Changing a nanobody against the ribonuclease VapC

The target is the ribonuclease VapC from Prosthecobacter, or possibly one domain of it. Its site is largely helical, mixing hydrophobic side chains with polar and acidic ones.

Target sequence: MVLADTNVWVDFLKGKNSDQRLGQMLWAGEIVTHWIVIGELAVGGLANRGQFLSDLRELERVEAATERESLVLIENRKLYGRGIRWNDVQLLASCLIHHVPLWTHDRRLHDAAMELGCAWQG

Starting nanobody: QVQLVEYGGGSVQAGGYLRLSCVASGSSISDYDLGWYRQAPGKERELVASIFIFGGTYYADSVKGRFTISRDNAKNTVYLQMNSLKPEDTAVYYCAAKGRGRRGYIYWGQGTQVTVSS

Co-folded model of the target and the binder:
Amino acid sequence: MVLADTNVWVDFLKGKNSDQRLGQMLWAGEIVTHWIVIGELAVGGLANRGQFLSDLRELERVEAATERESLVLIENRKLYGRGIRWNDVQLLASCLIHHVPLWTHDRRLHDAAMELGCAWQG
Amino acid sequence: QVQLVEYGGGSVQAGGYLRLSCVASGSSISDYDLGWYRQAPGKERELVASIFIFGGTYYADSVKGRFTISRDNAKNTVYLQMNSLKPEDTAVYYCAAKGRGRRGYIYWGQGTQVTVSS
Repeated sequence: MVLADTNVWVDFLKGKNSDQRLGQMLWAGEIVTHWIVIGELAVGGLANRGQFLSDLRELERVEAATERESLVLIENRKLYGRGIRWNDVQLLASCLIHHVPLWTHDRRLHDAAMELGCAWQG
Repeated sequence: QVQLVEYGGGSVQAGGYLRLSCVASGSSISDYDLGWYRQAPGKERELVASIFIFGGTYYADSVKGRFTISRDNAKNTVYLQMNSLKPEDTAVYYCAAKGRGRRGYIYWGQGTQVTVSS
């Protein structure tokens, strides 16, 4: 089970990703979602918006880390001053707590996930 | 719950085209992610293309750019347009449906033979 970050979904929906792996993994039931990712996709320009958001809600979900857990992660792992966004930290924290690999196309977030031991390397 | 029947298989020369259709009954295809698999003799069944409820598509690398999956909800039918056919596309093609929120369970059609000769 792998948590796909917002930019992985965006690349898939726009057809810019020559790697068809998200589609394969969606069909196989290997992708989990997160309320942060759902929210970020929801504010974007979506084709077939209602159906897409409904389908995302049907996917298995990683339980979100609390505010406290996310803030503790920032401090203990020194994630400040590195250009990592608050939403990114929440994904990292959720993935660490629930032992779910994080898949992202953002190099900076991927490097942080590698450091923390939760990067999906597939 | 959903029953699937494939049509449109047959024999064709390399470079030709075929259009497969899969007619569903018992449920609306609007409730399913839909896919096409194929199985060549002595090979494992492989996913060729899928179309998700939200409209996104997937294609295996071996068929990308040549095959197109589509659906017509009014006719309760999913299609596979197969262009620029090659002998290695020879297989039994199966229509598949996966319910929303389900993992690992697939409703299958009976299959239709596609044969591509040199």

All structures and outcomes here are computed predictions, and none has been measured. Residues are numbered sequentially along each chain, without an antibody numbering scheme.

At the start, the nanobody's framework and loops surround the target's W27. CDR2 reaches the target's hydrophobic F12, L13 and L26, while CDR3 brings arginines to its acidic D55, E58 and E60. Each trial changes the running best, initially the starting nanobody.

Q: Trial 1 is I53Y/F54Y in CDR2. The binder's I53 lies against the target's Q51 and D55, and F54 nestles among F12, L13, L26 and F52. If these were the only differences, would predicted binding remain the same?

A: No, it would decrease. The variant cannot be placed reliably on the target. A hydroxyl at 54 may suit that greasy pocket poorly, though either tyrosine could be responsible.

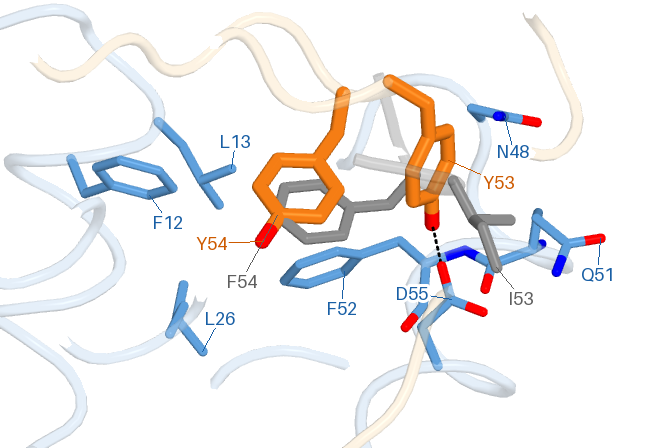
I53Y/F54Y near the target's F12, L13, Q51 and D55, with old side chains gray, new ones orange and target residues blue. Each close-up shows one of several predicted models, with close polar atoms joined by dashes; the description keeps to bonds found in a majority of the models.

Q: Trial 2 is L34Y/I53F. The binder's L34, in CDR1, grazes the target's W27, and I53 meets Q51 and D55. Does this affect predicted binding?

A: It doesn't appear to. Y34 still only grazes W27, F53 keeps Q51 but leaves D55, and the binder's F54 loses its backbone hydrogen bond to D55. The larger rings seem to find nothing useful to do.

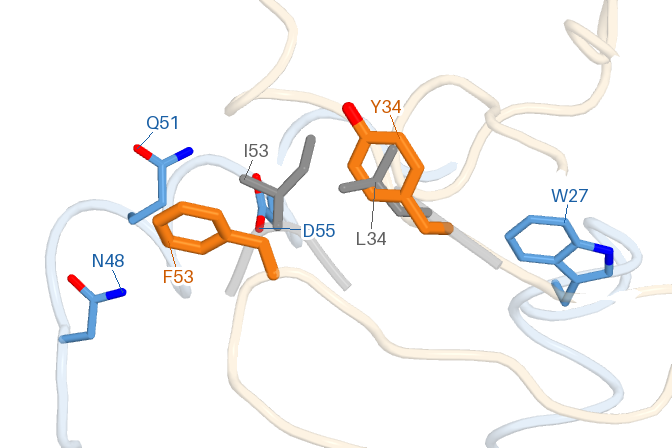
L34Y/I53F with the target's W27, Q51 and D55.

Q: Trial 3 is L34M/G56N. The binder's L34 brushes the target's W27, and G56, in CDR2, has no lasting contact. Is this a predicted improvement or a regression?

A: A regression. No dependable binding pose emerges, and the sparse contacts of the old residues don't explain why.

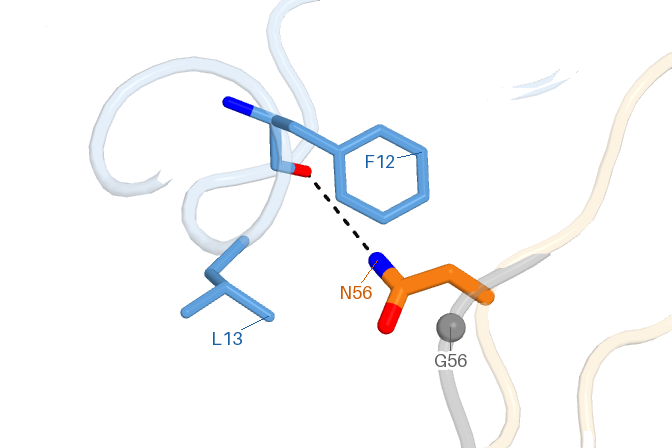
G56N beside the target's F12 and L13.

Q: Trial 4 is D33N/R100N. The binder's D33 rests on the target's W27, near the like charge of D55. R100, in CDR3, hydrogen-bonds to S54, forms a salt bridge with D55 and lies along E58. Is the prediction better, worse or a tie?

A: Worse, and the pose becomes uncertain. Short, neutral asparagine probably cannot replace arginine on this acidic patch, although the two changes are not separated here.

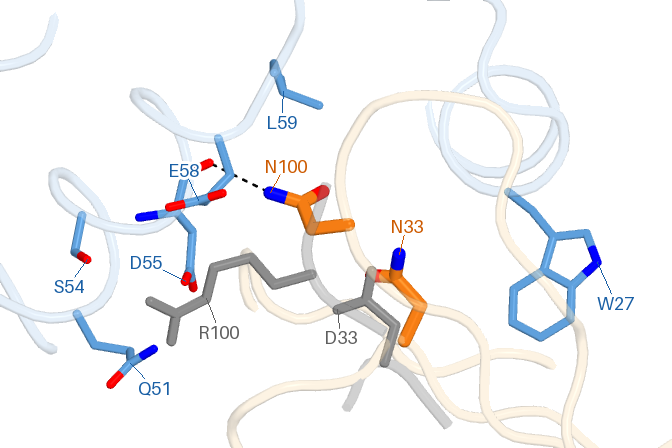
D33N/R100N with the target's W27, S54, D55 and E58.

Q: Assume trial 5 introduces T57V/R100L. The binder's T57 skims the target's F12 and Q20, while R100 engages S54, D55 and E58. Is binding predicted to drop?

A: Yes, it is predicted to drop. The variant finds no convincing position. Leucine offers neither charge nor side-chain hydrogen bonds, a plausible cost beside two carboxylates.

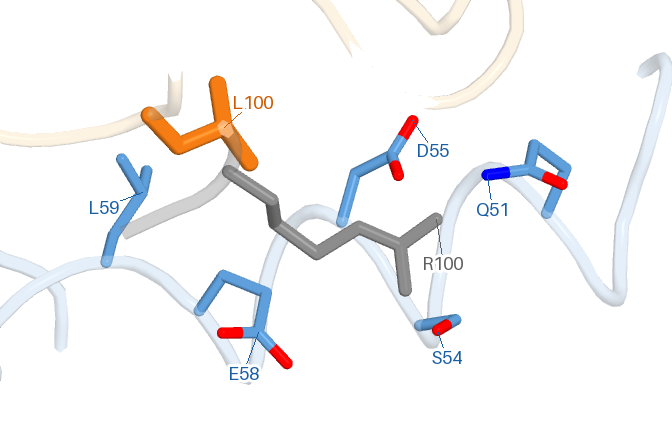
R100L near the target's S54, D55 and E58.

Q: Trial 6 is Y58R/Y59V. The binder's Y58 covers the target's Q20, G23 and Q24, and Y59 makes a backbone hydrogen bond to Q20. Does this give the target a stronger predicted partner?

A: No, a weaker one, with no trustworthy pose. A flat ring may cover the helix around tiny G23 better than a flexible arginine does, but Y59V could also contribute.

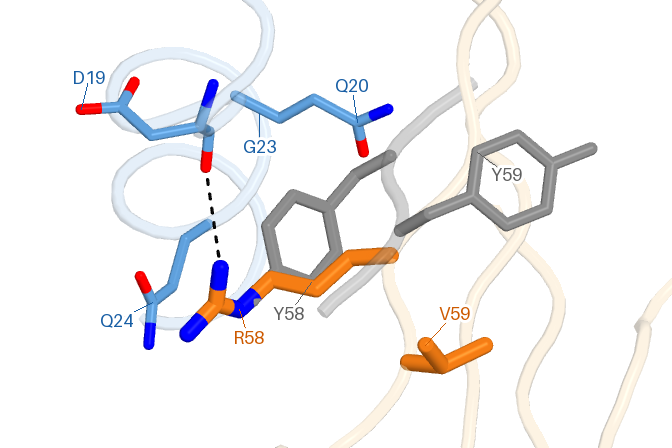
Y58R/Y59V with the target's Q20, G23 and Q24.

Q: Trial 7 is G35A/I106E. The binder's G35 and I106 are both at the fringe of the target's W27. Would predicted binding stay the same?

A: No, it would fall, and the placement is unreliable. An added methyl might crowd the tryptophan, or a charge might be unwelcome nearby, but such faint contacts settle little.

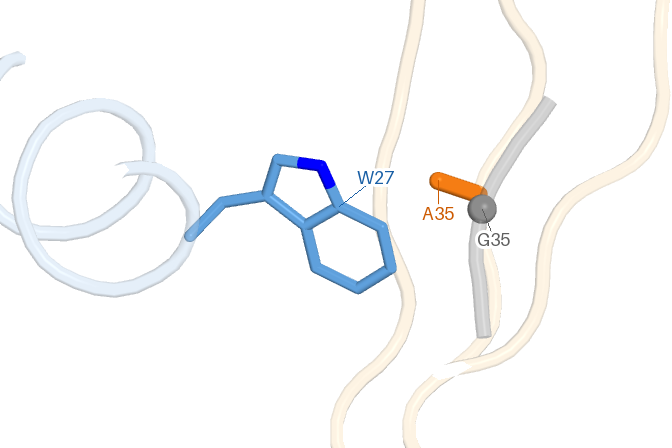
G35A beside the target's W27.

Q: Trial 8 is D33N/L34M. The binder's D33 touches the target's W27 and sits near D55, while L34 only brushes W27. Does the pair affect predicted binding?

A: It seems to: binding improves, and this becomes the running best. N33 and M34 meet W27 much as their predecessors did. Removing the negative charge near D55 plausibly relieves repulsion. Still, each change has already appeared in a losing pair, so context matters and neither earns sole credit.

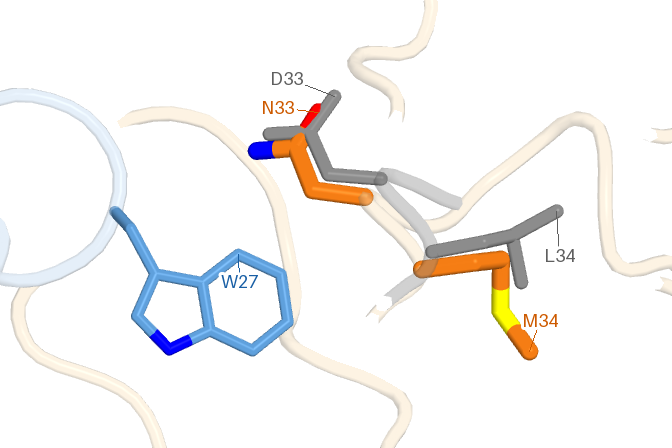
D33N/L34M with the target's W27.

Q: Trial 9 is F54N/K98Y. The binder's F54 now contacts the target's F12, Q51, F52 and D55. K98, in CDR3, lies against W27 and hydrogen-bonds to its backbone. Is an improvement or a regression predicted?

A: A large regression, without a credible pose. Asparagine gives up aromatic packing and tyrosine cannot copy lysine's flexible amine, so both sides of the interface may suffer.

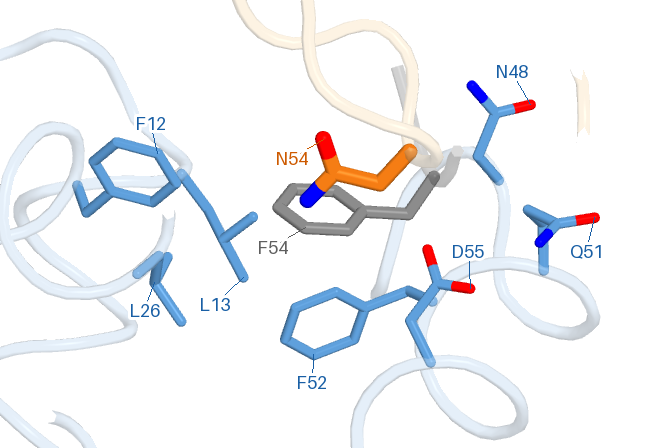
F54N among the target's F12, L13, L26 and F52.

Q: Trial 10 is A96F/R100N. The binder's A96 sits against the target's W27, and R100 holds S54, D55 and E58. Which tag fits the prediction: better, worse or tie?

A: Worse, by a wide margin. The binder has no clear position. Phenylalanine may crowd W27, while asparagine again removes the charge that pairs with D55.

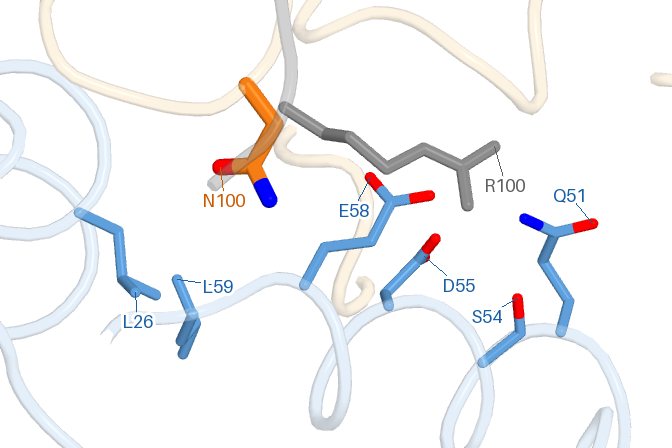
R100N near the target's S54, D55 and E58.

Q: Suppose trial 11 brings Y58L/K98Y. The binder's Y58 spans the target's Q20, G23 and Q24, and K98 holds W27 by its ring and backbone. Is binding predicted to drop?

A: Yes, steeply, and the pose is in doubt. Both variants with K98Y fare badly, which suggests that lysine matters, though each also loses an aromatic contact.

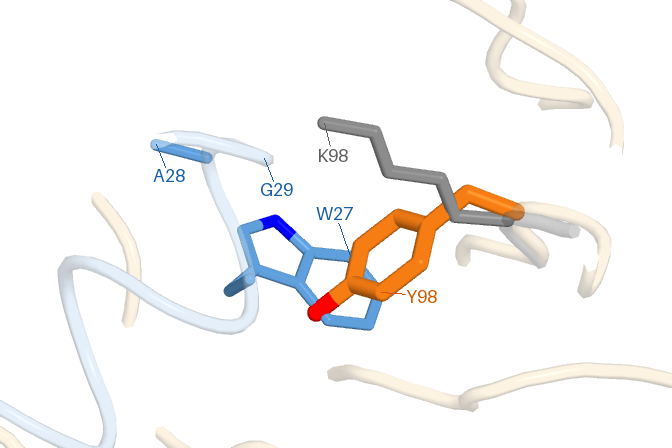
K98Y with the target's W27, A28 and G29, the variant laid onto the earlier design's pose.

Q: Trial 12 is M34L/F52L. The binder's M34 grazes the target's W27, and its F52, in CDR2, presses against G23, L26 and W27. Is this predicted to be a stronger partner?

A: No, a much weaker one that cannot be placed with assurance. The starting nanobody had L34 and a defined interface, so suspicion falls mainly on F52L. Leucine probably covers less of this surface than the ring does.

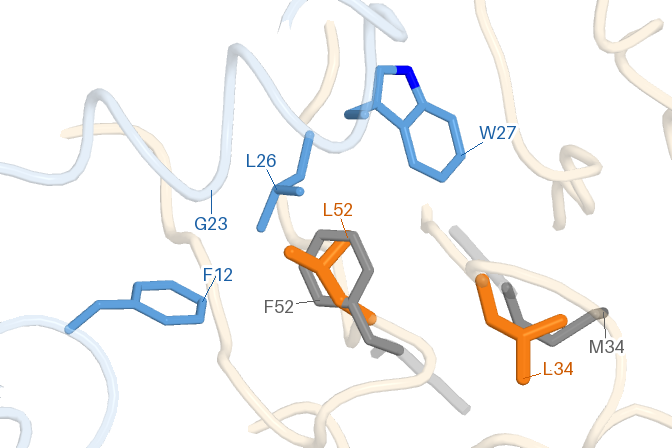
M34L/F52L with the target's G23, L26 and W27.

Q: Trial 13 is K98V/R103F. The binder's K98 bonds to the backbone of the target's W27, and R103 now only skims G29. Would predicted binding hold steady?

A: No, it would decrease sharply, leaving no settled pose. Valine cannot supply lysine's hydrogen bond, and the pair strips two positive charges from a loop facing acidic residues. Either loss could matter.

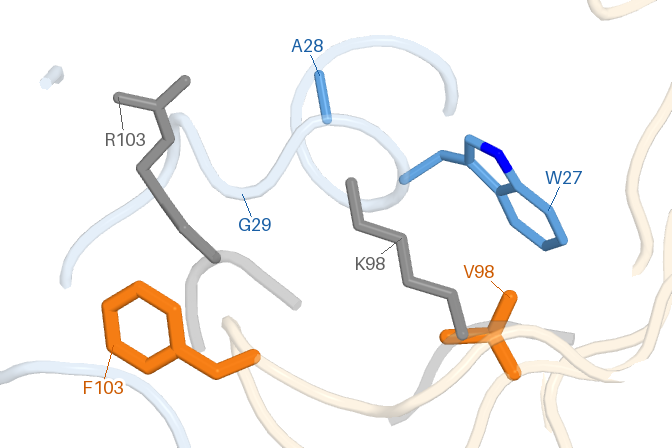
K98V/R103F near the target's W27, A28 and G29.

Q: Trial 14 is F52I/Y58R. The binder's F52 meets the target's G23, L26 and W27, and Y58 meets Q20, G23 and Q24. Does this alter predicted binding?

A: It seems to: binding weakens greatly, and no reliable pose is found. Both rings flanking G23 are gone, consistent with this stretch of helix favoring broad, flat side chains.

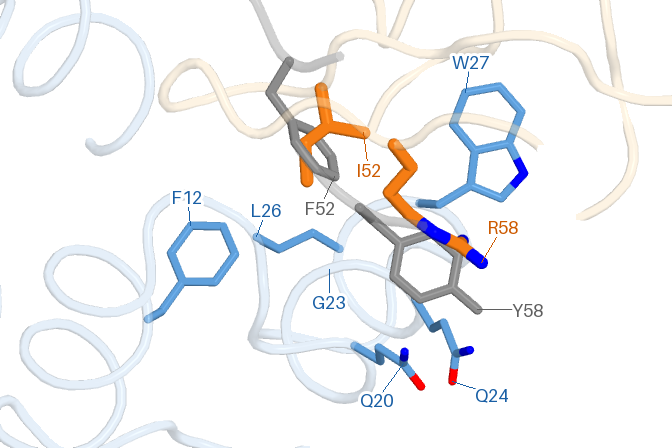
F52I/Y58R with the target's Q20, G23, Q24, L26 and W27.

Q: Trial 15 is G56N/R102L. Neither the binder's G56 nor its R102, in CDR3, keeps a regular contact with the target. Is the variant a predicted improvement or a regression?

A: A large improvement, and the new running best. N56 reaches the target's F12, and L102 settles against L26 and W27. The binder gains hydrogen bonds from R100 to Q51, from the G101 backbone to D55, and from R103 to the E58 backbone. F54 lets go of D55, and R100 loses its salt bridge.

Two idle positions now cover hydrophobic surface, which likely explains the gain. G56N was in a losing pair in trial 3, so leucine may be the larger contributor, but no variant isolates it.

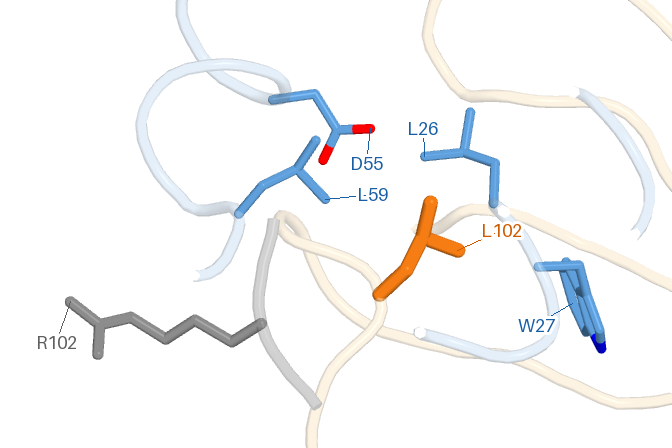
R102L with the target's L26, W27, D55 and L59, the old binder laid onto the new pose.

Q: Trial 16 is Y59L/R100N. The binder's Y59 makes a backbone hydrogen bond to the target's Q20. R100 bonds to Q51 and S54 and rests along E58. Is it predicted to be better, worse or tied?

A: Worse. L59 only brushes Q20, and N100 hardly reaches E58. The binder's L102 leaves W27 for the target's D55 and L59, R103 also meets that leucine, and G101 loses its bond to D55. Arginine's long reach may help keep CDR3 in place.

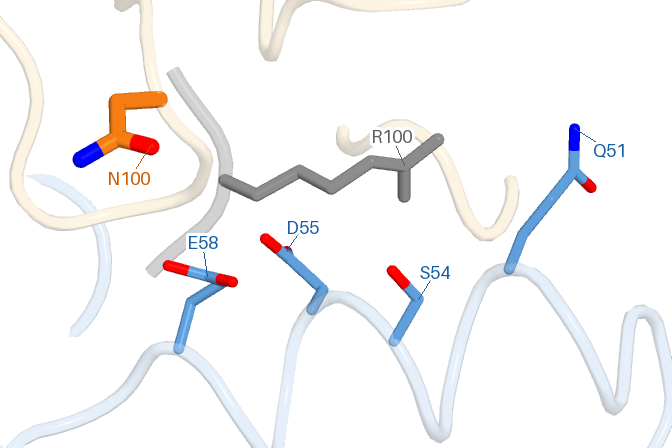
R100N with the target's Q51, S54, D55 and E58.

Q: Assume trial 17 introduces R100H/G101R. The binder's R100 engages the target's Q51, S54 and E58, and the G101 backbone bonds to D55. Is binding predicted to drop?

A: Yes, substantially. H100 hydrogen-bonds to E58 and R101 forms a salt bridge with it, but the bonds to Q51, S54 and D55 disappear, and L102 leaves W27. A new salt bridge apparently cannot repay those losses.

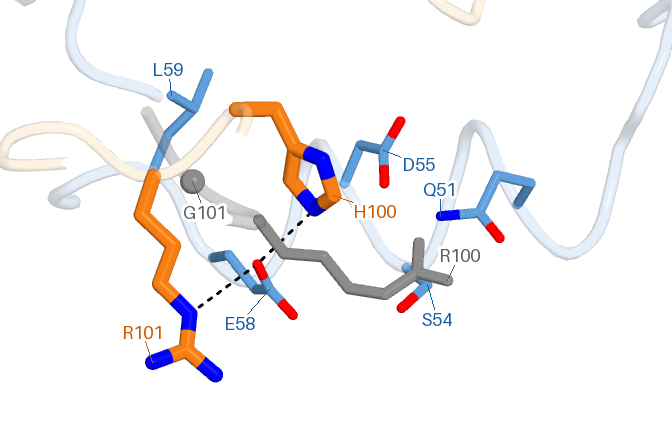
R100H/G101R near the target's Q51, S54, D55 and E58.

Q: Trial 18 is I53T/I106P. The binder's I53 leans on the target's Q51, and I106 has no persistent contact. Does this give the target a stronger predicted partner?

A: Yes, a stronger one, which becomes the running best. T53 keeps Q51 and adds a hydrogen bond to D55. R100 regains its salt bridge with D55 but drops its bond to Q51, and G101's bond to D55 goes too. A small hydroxyl-bearing side chain seems well suited beside this carboxylate. P106 stays off the target, though it could contribute by shaping the loop.

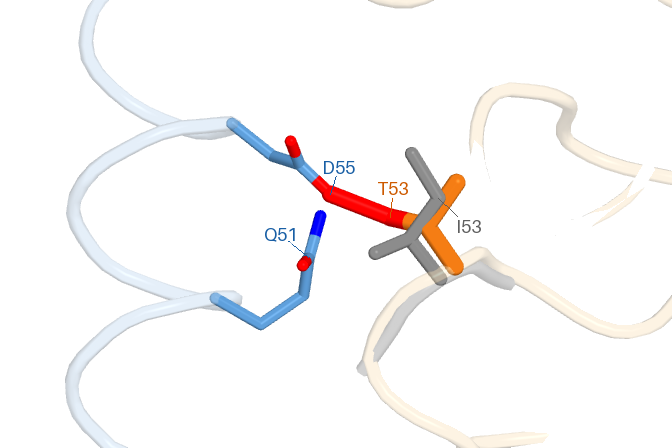
I53T with the target's Q51 and D55.

The best design overall carries D33N/L34M/I53T/G56N/R102L/I106P. It is predicted to bind far better than the start, with a confidently modelled interface.

Final nanobody: QVQLVEYGGGSVQAGGYLRLSCVASGSSISDYNMGWYRQAPGKERELVASIFTFGNTYYADSVKGRFTISRDNAKNTVYLQMNSLKPEDTAVYYCAAKGRGLRGYPYWGQGTQVTVSS

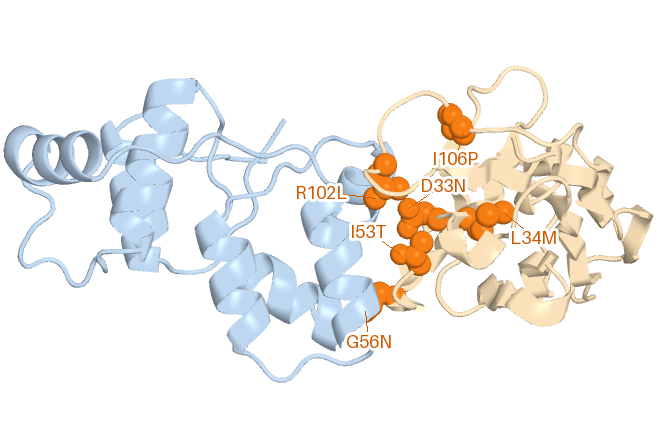
The whole final complex, with the target pale blue, the binder pale orange and side chains that differ from the start as orange spheres.

The predictions favor enclosing the target's W27 with the binder's N33, Y37, L47, S50, F52, K98 and L102. That calls for a ring at 52, a hydrophobic side chain at 102 that also covers L26, and lysine at 98 to reach the target's backbone. They also favor phenylalanine at 54 and asparagine at 56 against the target's F12 and L13, and tyrosine at 58 over Q20, G23 and Q24.

Around the target's D55 and E58, they favor a long, positive arginine at 100, a small hydrogen-bond donor at 53 and a neutral residue at 33. They disfavor replacing the binder's F52, F54, Y58, K98 or R100, and adding bulk at 35, 96 or 101. Because every trial paired its changes, these preferences remain inferences, firmest where several variants agree.